Side-chain chemistry in a minibinder against ANKZF1

How do you cover a surface where positive charges, aromatic rings and exposed backbone lie side by side? That is the problem posed by this site on the VLRF1 domain of the mouse tRNA endonuclease ANKZF1. Burying its nonpolar groups can pay, but any polar group buried with them needs a partner to replace water.

Our target is: GPRYYVVLMAAAGHFAGAIFQGREVVAHKTFHRYTVRAKRGTAQGLQDAHGRASRSAGANLRRYNEAMLYKDVRNLLAGPIWSKALGEAETVLFRAPRSGRSLFFGGQGAPLQRDDPRLWDIPLTTRRPTFGELQRVLHKLTTL

We start from this 88-residue helical minibinder: MTKEEILELFLQNLLVIHKAKDDDETEADLMPLVEIIKDAPLKDIIEIALDPIAFHMASVLDAENADLYQKYFSEKKEILEKELAKLQ

Predicted complex (target, then binder):
């Protein structure tokens, strides 16, 4: 019978995930936290006093948003629907930059293991993590 | 505009962004973001408030009513840029 395919994408403050069974979307979820630029105004020269204060507030906001994304993704993937799908999946497709891999690997309760033979990096160029992008990726990988 | 008015605009823009993405975030869910920046210099608050507009305008192009959201955020961007110019 049909098995689960799980597709997970993360990039710069965004996460999108979906569980597919046969042709059906069983569940999907996106999280997004906007990003604050680390170096606004660098081309205009250095504003030491103001630039330091701006980077401090922006850096704090970025850290908070990254922590919240981490919490949201880990809570989702540990939940009963997603943990079941990940345990039973035939294939887990994922895309994350190096900086986003901590969402999935390492630490207590990590939802994926790096040596899992079902785990495949998505073999095509991807755009921002959205449900539409997850559907596009699955469609391309399942249509010949 | 006062600092408080700019912080309120920041919060309202975040609410509109989340509604455009069909998220259920509430004012209470977003208030911690306001608390994090509220004591920063006004110039920094304005620059931070501009960043979400730039990032989300590209993403709302895929949403229903993308033209209306683009118009809304272009207007708010203009307001914030005018306020920033007063400080220079």
């Amino acid at each position: 019978g049909p098995r689960y395919y799980v597709v997970l994408m993360a990039a710069a403050g965004h996460f999108a995930g979906a569980i597919f069974q046969g042709r059906e979307v069983v569940a999907h979820k996106t999280f997004h936290r906007y990003t604050v630029r680390a170096k606004r105004g660098t081309a205009q020269g250095l504003q030491d006093a103001h630039g330091r204060a701006s980077r401090s507030a922006g850096a704090n906001l970025r850290r908070y948003n990254e922590a919240m994304l981490y919490k949201d993704v880990r809570n989702l993937l540990a939940g009963p629907i997603w943990s079941k799908a990940l345990g039973e999946a035939e294939t887990v497709l994922f895309r994350a930059p190096r900086s986003g891999r901590s969402l999935f690997f390492g630490g207590q309760g990590a939802p994926l293991q790096r040596d899992d033979p079902r785990l495949w990096d998505i073999p095509l160029t991807t755009r921002r993590p959205t449900f539409g992008e997850l559907q596009r990726v699955l469609h391309k990988l399942t249509t010949l | 505009m006062t600092k408080e008015e700019i912080l309120e605009l920041f919060l309202q823009n975040l609410l509109v962004i989340h509604k455009a993405k069909d998220d259920d975030e509430t004012e209470a869910d977003l208030m911690p973001l306001v608390e994090i920046i509220k004591d920063a210099p006004l110039k920094d608050i304005i620059e931070i408030a501009l960043d979400p507009i730039a990032f989300h305008m590209a993403s709302v192009l895929d949403a229903e009513n993308a033209d209306l959201y683009q118009k809304y955020f272009s207007e708010k961007k203009e307001i914030l840029e005018k306020e920033l110019a007063k400080l220079q």

Every structure and outcome here is computed, with a prediction model's score standing in for an assay. Each variant is built on the running best and compared with it. Changes are always in the binder, and the partners they touch are in the target.

We begin with D44E+P52Q+F55Q, all in the binder's third helix. Asp44 hydrogen-bonds to the backbone of target Ser54, while Pro52 and Phe55 rest on Tyr34 and Thr35 in a target loop. Computed binding goes up sharply, and this becomes the running best. The binder shifts, Glu44 bonds to the backbone of Ala57, and Gln52 stays on Tyr34. Both Gln55 and binder Asp51 bond to the backbone of Ala38. Satisfying that backbone may be the benefit, though no single change can claim it.

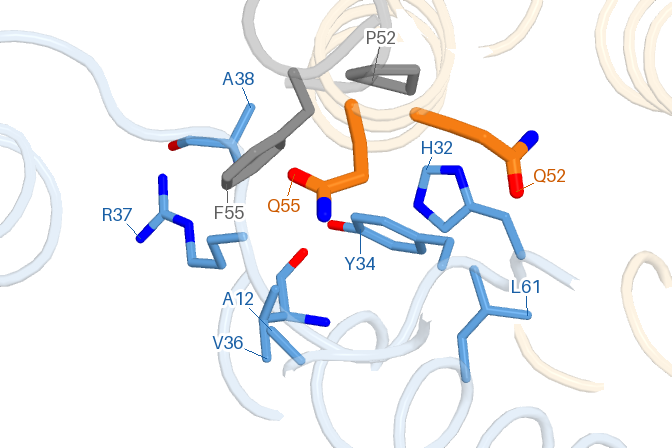
F55Q and P52Q near target Tyr34 and Ala38, with old side chains in gray, new ones in orange and target residues in blue. Each close-up shows one of several predicted models, with close polar atoms joined by dashes; the text counts only contacts that most of the models share.

Next comes E25Q+L33Q+I48V+Q52P. Glu25, in a binder loop, forms a salt bridge with Arg33, and Leu33, in the second helix, lies against target Leu61 and Tyr64. Ile48 covers Ala57 and Gly58, and Gln52 touches Tyr34. The set is slightly superior by the score and is kept. Gln33 preserves its packing and adds a hydrogen bond to Asn65, perhaps offsetting the looser contacts of Gln25 and Val48. Pro52 still meets Tyr34.

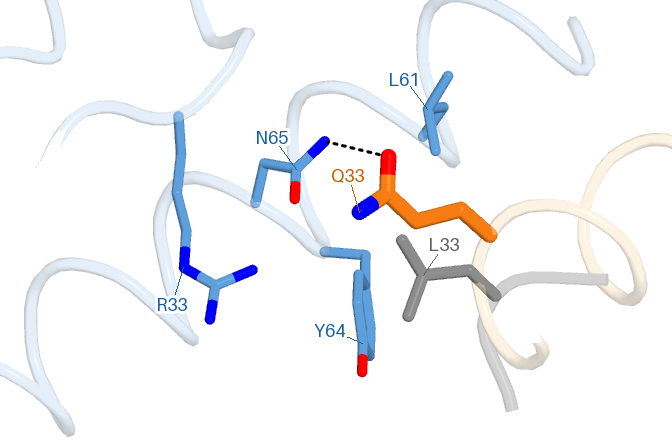
L33Q beside target Leu61, Tyr64 and Asn65.

P32Y+Q33L+I36V+V48L alters the side facing the target helix. Pro32, Gln33 and Ile36 all touch Tyr64, the latter two also touch target Leu61, and Val48 grazes Gly58. This is computed to be strongly unfavorable and is dropped. No reliable pose emerges, so we cannot tell which change is responsible.

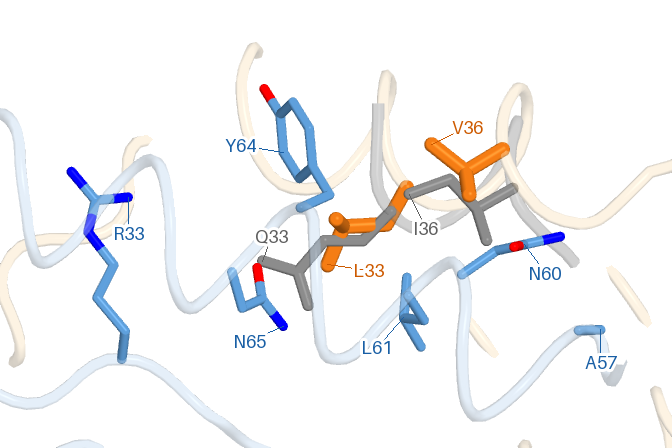
Q33L and I36V with target Asn60, Leu61, Tyr64 and Asn65.

Now take K21M, in the first helix. Lys21 leans on target His32, with its positive charge close to Arg128. The change is expected to help slightly, and we carry it forward. Methionine keeps the histidine contact with a similarly long, uncharged chain, so relief of repulsion is the likely reason.

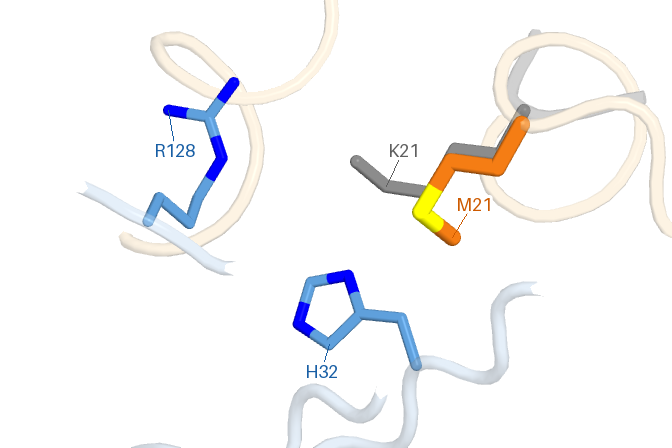
K21M near target His32 and Arg128.

In V48Q+A54T, both old residues make only glancing contact, Val48 with target Gly58 and Leu61, and Ala54 with Ala38. Computed binding goes down, so neither change stays. Gln48 reaches Gly58 and Thr54 finds no lasting partner. The binder moves, separating its Ile37 from target Leu61 and its Asp51 from Tyr34. An amide may be poorly suited to that nonpolar patch, though its effect is not isolated.

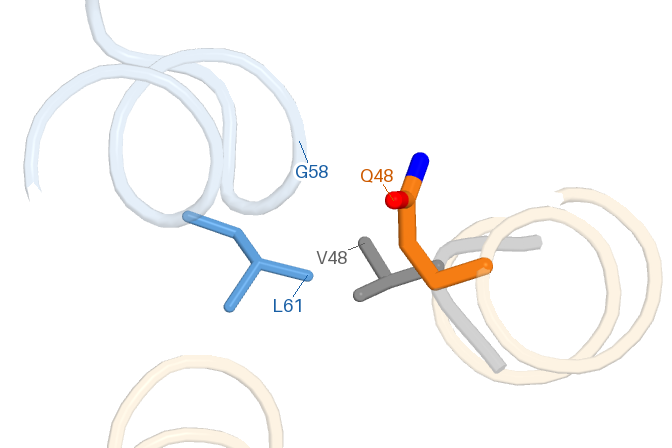
V48Q opposite target Gly58 and Leu61.

Consider V48I+D51E+H56Y+S74D. Asp51 hydrogen-bonds to Tyr34, Val48 and His56 only brush the target, and Ser74 has no steady contact. The score is essentially unmoved, and the running best stands. Ile48 covers Ala57 and Gly58, Glu51 keeps the tyrosine bond, and Tyr56 and Asp74 add no contact. Packing lost by binder Glu44 and Gln55 may cancel any gain.

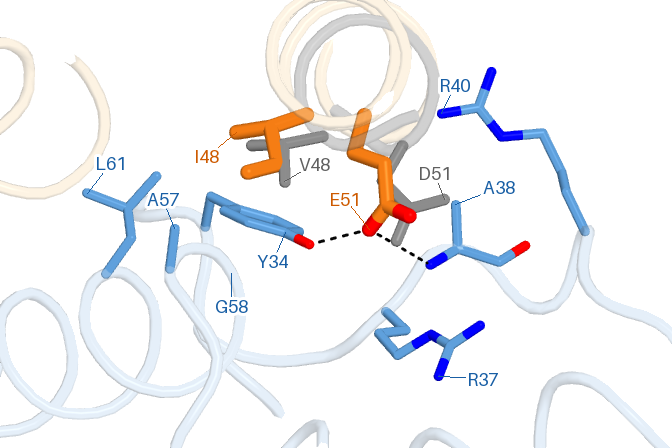
D51E and V48I with target Tyr34, Arg37, Ala57 and Gly58.

With I36W+E44H+V48N we return to the target helix, where Ile36 sits against its Asn60, Leu61 and Tyr64, Glu44 bonds to its backbone at Ala57, and Val48 skims Gly58. The variant is far inferior by the score and is discarded. Its placement is too uncertain to read contacts from. Crowding by tryptophan or new polarity at position 48 can only be guesses.

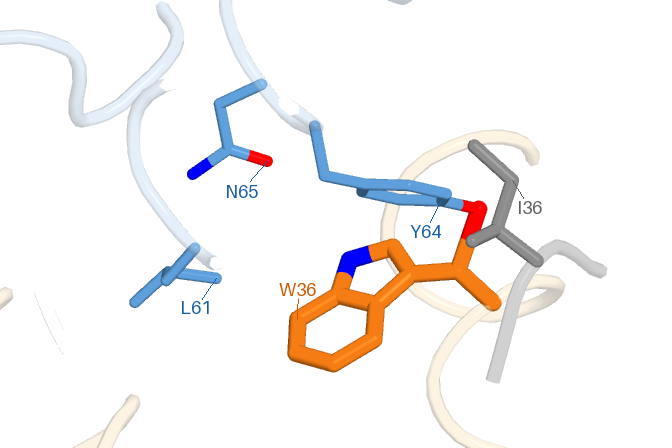
I36W near target Leu61, Tyr64 and Asn65, with the old binder laid onto the new pose.

I17F+Q55F introduces two aromatic rings. Ile17, in the first helix, has no regular partner, while Gln55 touches Tyr34 and Ala38 and, in the running best, bonds to the backbone of Val36. The pair is computed to be favorable and joins the design. In a shifted pose, Phe17 meets His32, and Phe55 lies against His14, Arg33 and Tyr34. Packing among the target's rings plausibly outweighs the lost hydrogen bond. Since Phe55 was removed in an earlier improvement, its value may depend on its neighbors.

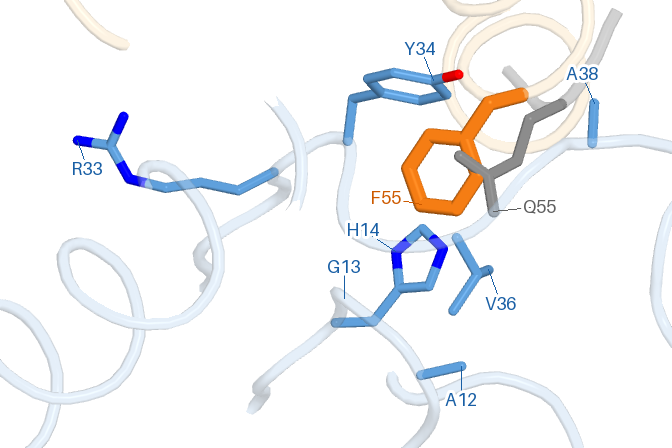
Q55F among target His14, Arg33 and Tyr34.

What about I36F alone? Ile36 contacts target Asn60, Leu61 and Tyr64. Computed binding holds level, so isoleucine stays. Phenylalanine touches the same residues, suggesting that there is room for a ring but little to gain from one.

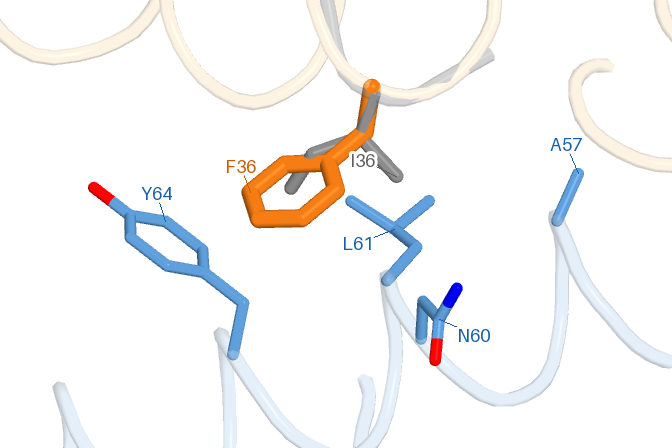
I36F against target Asn60, Leu61 and Tyr64.

L61E changes the binder's own Leu61, a third-helix residue with no stable target contact. It is expected to help a little and is retained. Glu61 forms a salt bridge with Arg128, which probably accounts for the gain.

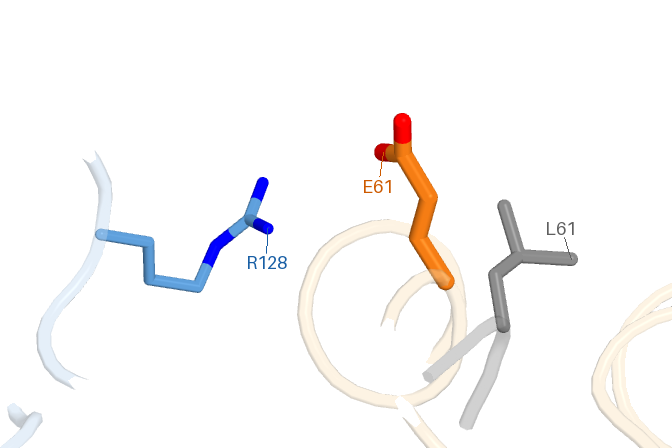
The binder's L61E beside target Arg128.

Then we have Q25E+V48I+S59T. Gln25 hardly reaches Arg33, Val48 by now rests on Ala57 and Gly58, and Ser59 lightly touches His14 and Arg128. Computed binding goes up slightly, giving a new running best. Glu25 restores the salt bridge to Arg33, Ile48 covers the same patch as valine, and Thr59 fits against His14 and His32. Charge pairing and an extra methyl group at each of the other positions could all contribute.

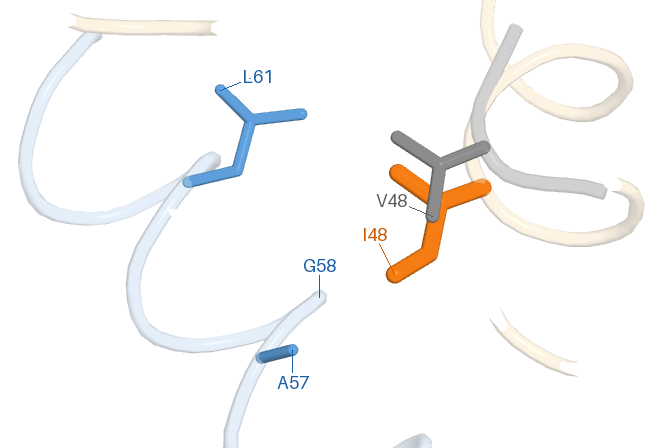
V48I with target Ala57, Gly58 and Leu61.

In P32I+I36L+E47R+P52Y, the old Pro32 and Ile36 share target Tyr64, Glu47 grazes Ser54, and Pro52 touches Tyr34. The result is a tie, and nothing is kept. Ile32 holds Tyr64, Leu36 loses Asn60, and Arg47 has no steady partner. Tyr52 bonds to Asn65 while binder Gln33 loses that same bond, which looks like an even exchange.

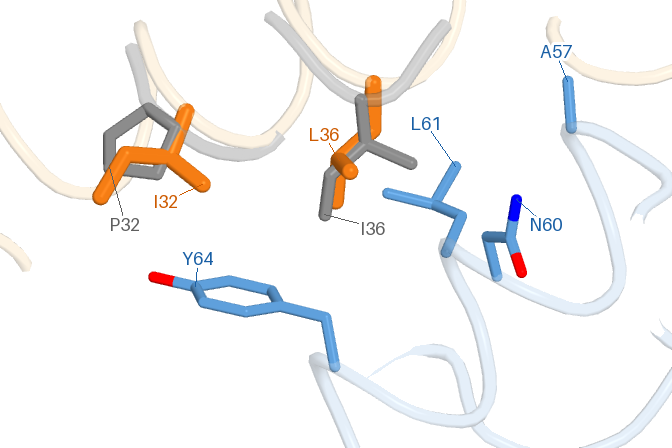
I36L and P32I near target Asn60, Leu61 and Tyr64.

A58W enlarges a third-helix alanine whose backbone hydrogen-bonds to Arg128. It is computed to be neutral, and alanine remains. Tryptophan keeps the bond and lies against the arginine, but the salt bridge from binder Glu61 disappears, possibly offsetting the added packing.

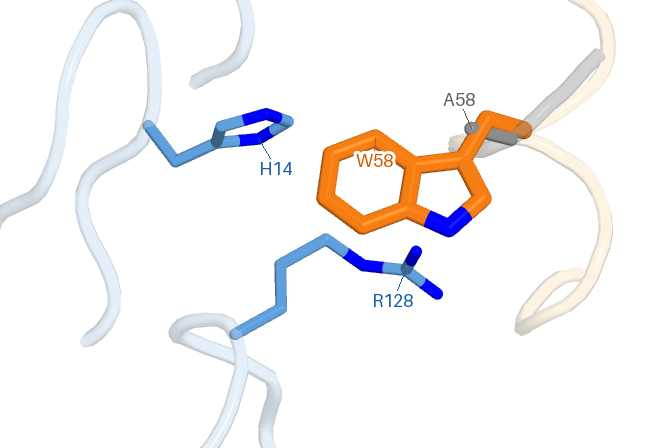
A58W with target His14 and Arg128.

P52A+A54D+T59S stays on that helix. Pro52 contacts Tyr34, Ala54 has no consistent partner, and Thr59 touches His14 and His32. The score shows no real difference, so we move on without it. Ala52 still reaches Tyr34, and Asp54 pairs with Lys39. However, binder Lys77 now lies near that lysine and Ser59 loses His14, so the effects may balance.

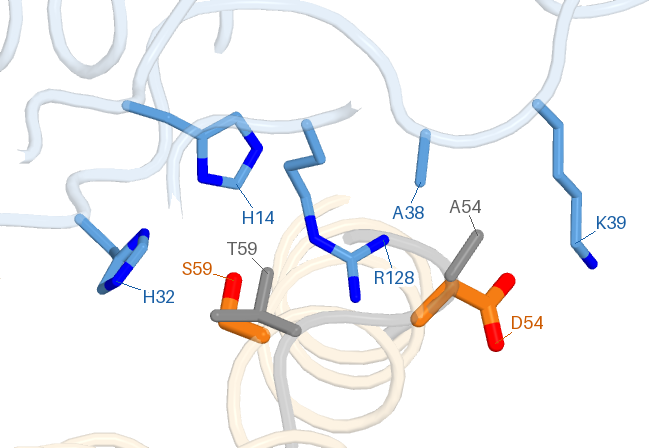
T59S and A54D with target His14, His32 and Lys39.

For D23S+P52Y+D62E, note that loop residue Asp23 brushes Lys29 and Thr30, Pro52 sits on Tyr34, and Asp62 pairs with Arg128 while touching Thr130. Computed binding is about the same, and the running best is unchanged. Ser23 loses contact, Glu62 does what aspartate did, and Tyr52 again takes over Asn65 from binder Gln33. Either acid seems to serve at position 62.

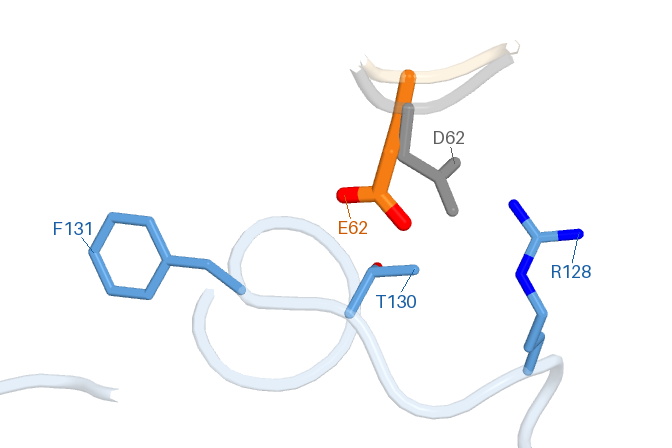
D62E near target Arg128, Thr130 and Phe131.

E25Q+P52V+F55W alters the salt bridge to Arg33, the proline on Tyr34, and the ring that now spans target Gly13, His14, His32, Arg33 and Tyr34. It is expected neither to help nor to hurt, and is set aside. Val52 keeps Tyr34, and Trp55 extends to Val36 and Ala38. That wider coverage may just repay the loss of the salt bridges from binder positions 25 and 61.

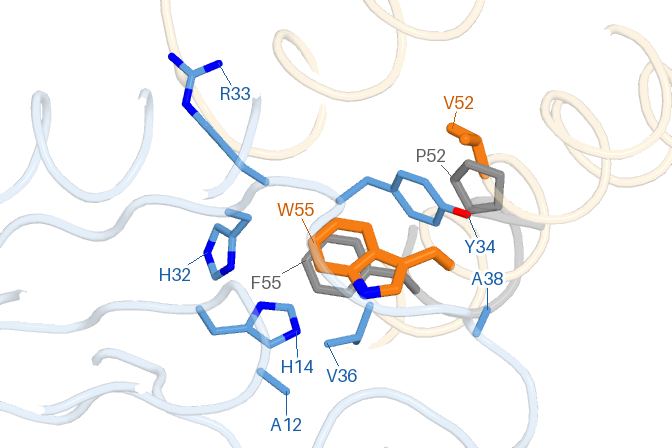
F55W and P52V among target His14, Tyr34, Val36 and Ala38.

M21N+E25Y+F55W places the same tryptophan in different company. Met21 rests on His32, Glu25 pairs with Arg33, and Phe55 occupies the patch just described. Computed binding goes down steeply, and the variant is rejected. New hydrogen bonds do appear, from Asn21 to Arg128, Tyr25 to Arg33 and Asp72, and Trp55 to His14. Yet the binder shifts, and its Phe10, Asp51 and Pro52 lose packing against target Leu61, Arg37 and Tyr34, respectively. That displacement may be the cost. Tryptophan was tolerated before, which points toward the other changes or the combination.

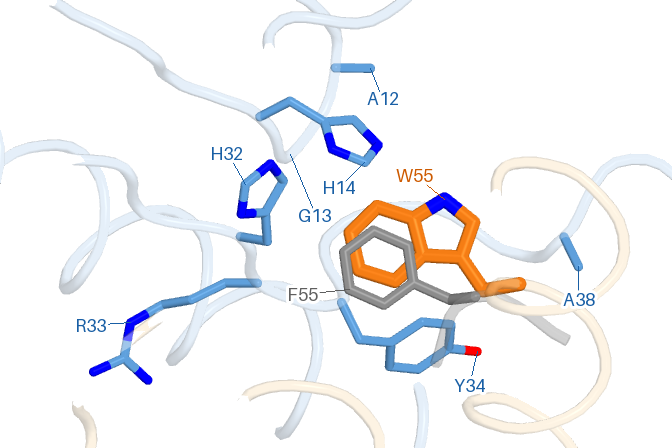
F55W with target Gly13, His14, His32 and Tyr34.

In E44V+A58Q+T59S, the old Glu44 bonds to the backbone of Ser54, Ala58 bonds through its own backbone to Arg128, and Thr59 touches His14 and His32. The variant scores on a par with the running best and is not adopted. Val44 keeps the packing without the bond, and Ser59 loosens. Gln58 adds a hydrogen bond to His14, which may compensate.

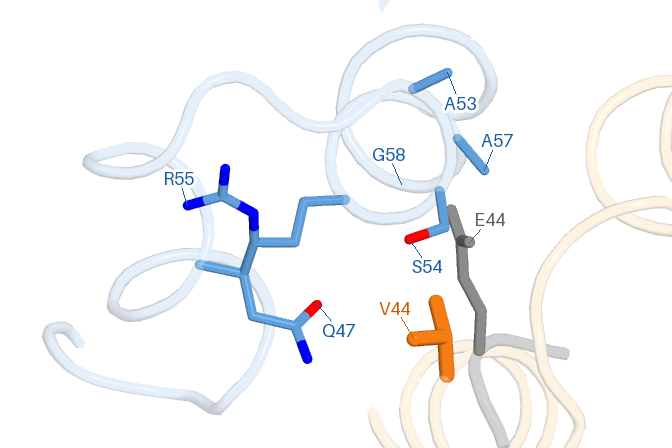
E44V near target Ala53, Ser54 and Ala57.

The best design overall is therefore the one reached with Q25E+V48I+S59T. It differs from the start by I17F+K21M+L33Q+D44E+S59T+L61E, is far superior by the score, and has a confidently predicted interface.

Its sequence is: MTKEEILELFLQNLLVFHKAMDDDETEADLMPQVEIIKDAPLKEIIEIALDPIAFHMATVEDAENADLYQKYFSEKKEILEKELAKLQ

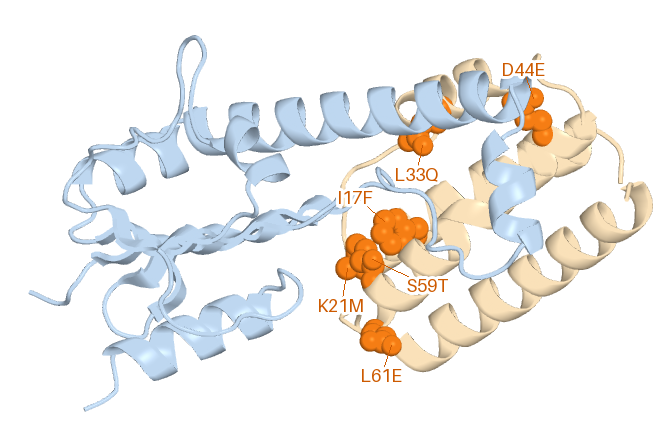
The final complex, with the target in pale blue, the binder in pale orange and side chains that differ from the start as orange spheres.

So what does this target want? Along its helix, the predictions favor nonpolar cover: binder Phe10, Pro32, Ile36 and Ile37 around target Leu61 and Tyr64, and isoleucine or valine at binder position 48 over Ala57 and Gly58. Hydrogen bonds border that patch, from binder Gln33 to Asn65 and from Glu44 to the backbone of Ser54.

Across the target's strands and loops, they favor binder Phe17 and uncharged Met21 on His32, an aromatic ring at position 55 with Thr59 beside His14, and Asp51 and Pro52 against Tyr34, although position 52 accepts varied side chains. The target's arginines are best met with acids, Glu25 for Arg33 and Glu61 and Asp62 for Arg128.

The predictions argue against a positive charge near target Arg128. More tentatively, because these changes came in groups, they also disfavor amides at binder position 48 and reshaping several helix-facing residues at once. Extra bulk or hydrogen bonds bring no dependable gain in computed binding when existing contacts are given up for them.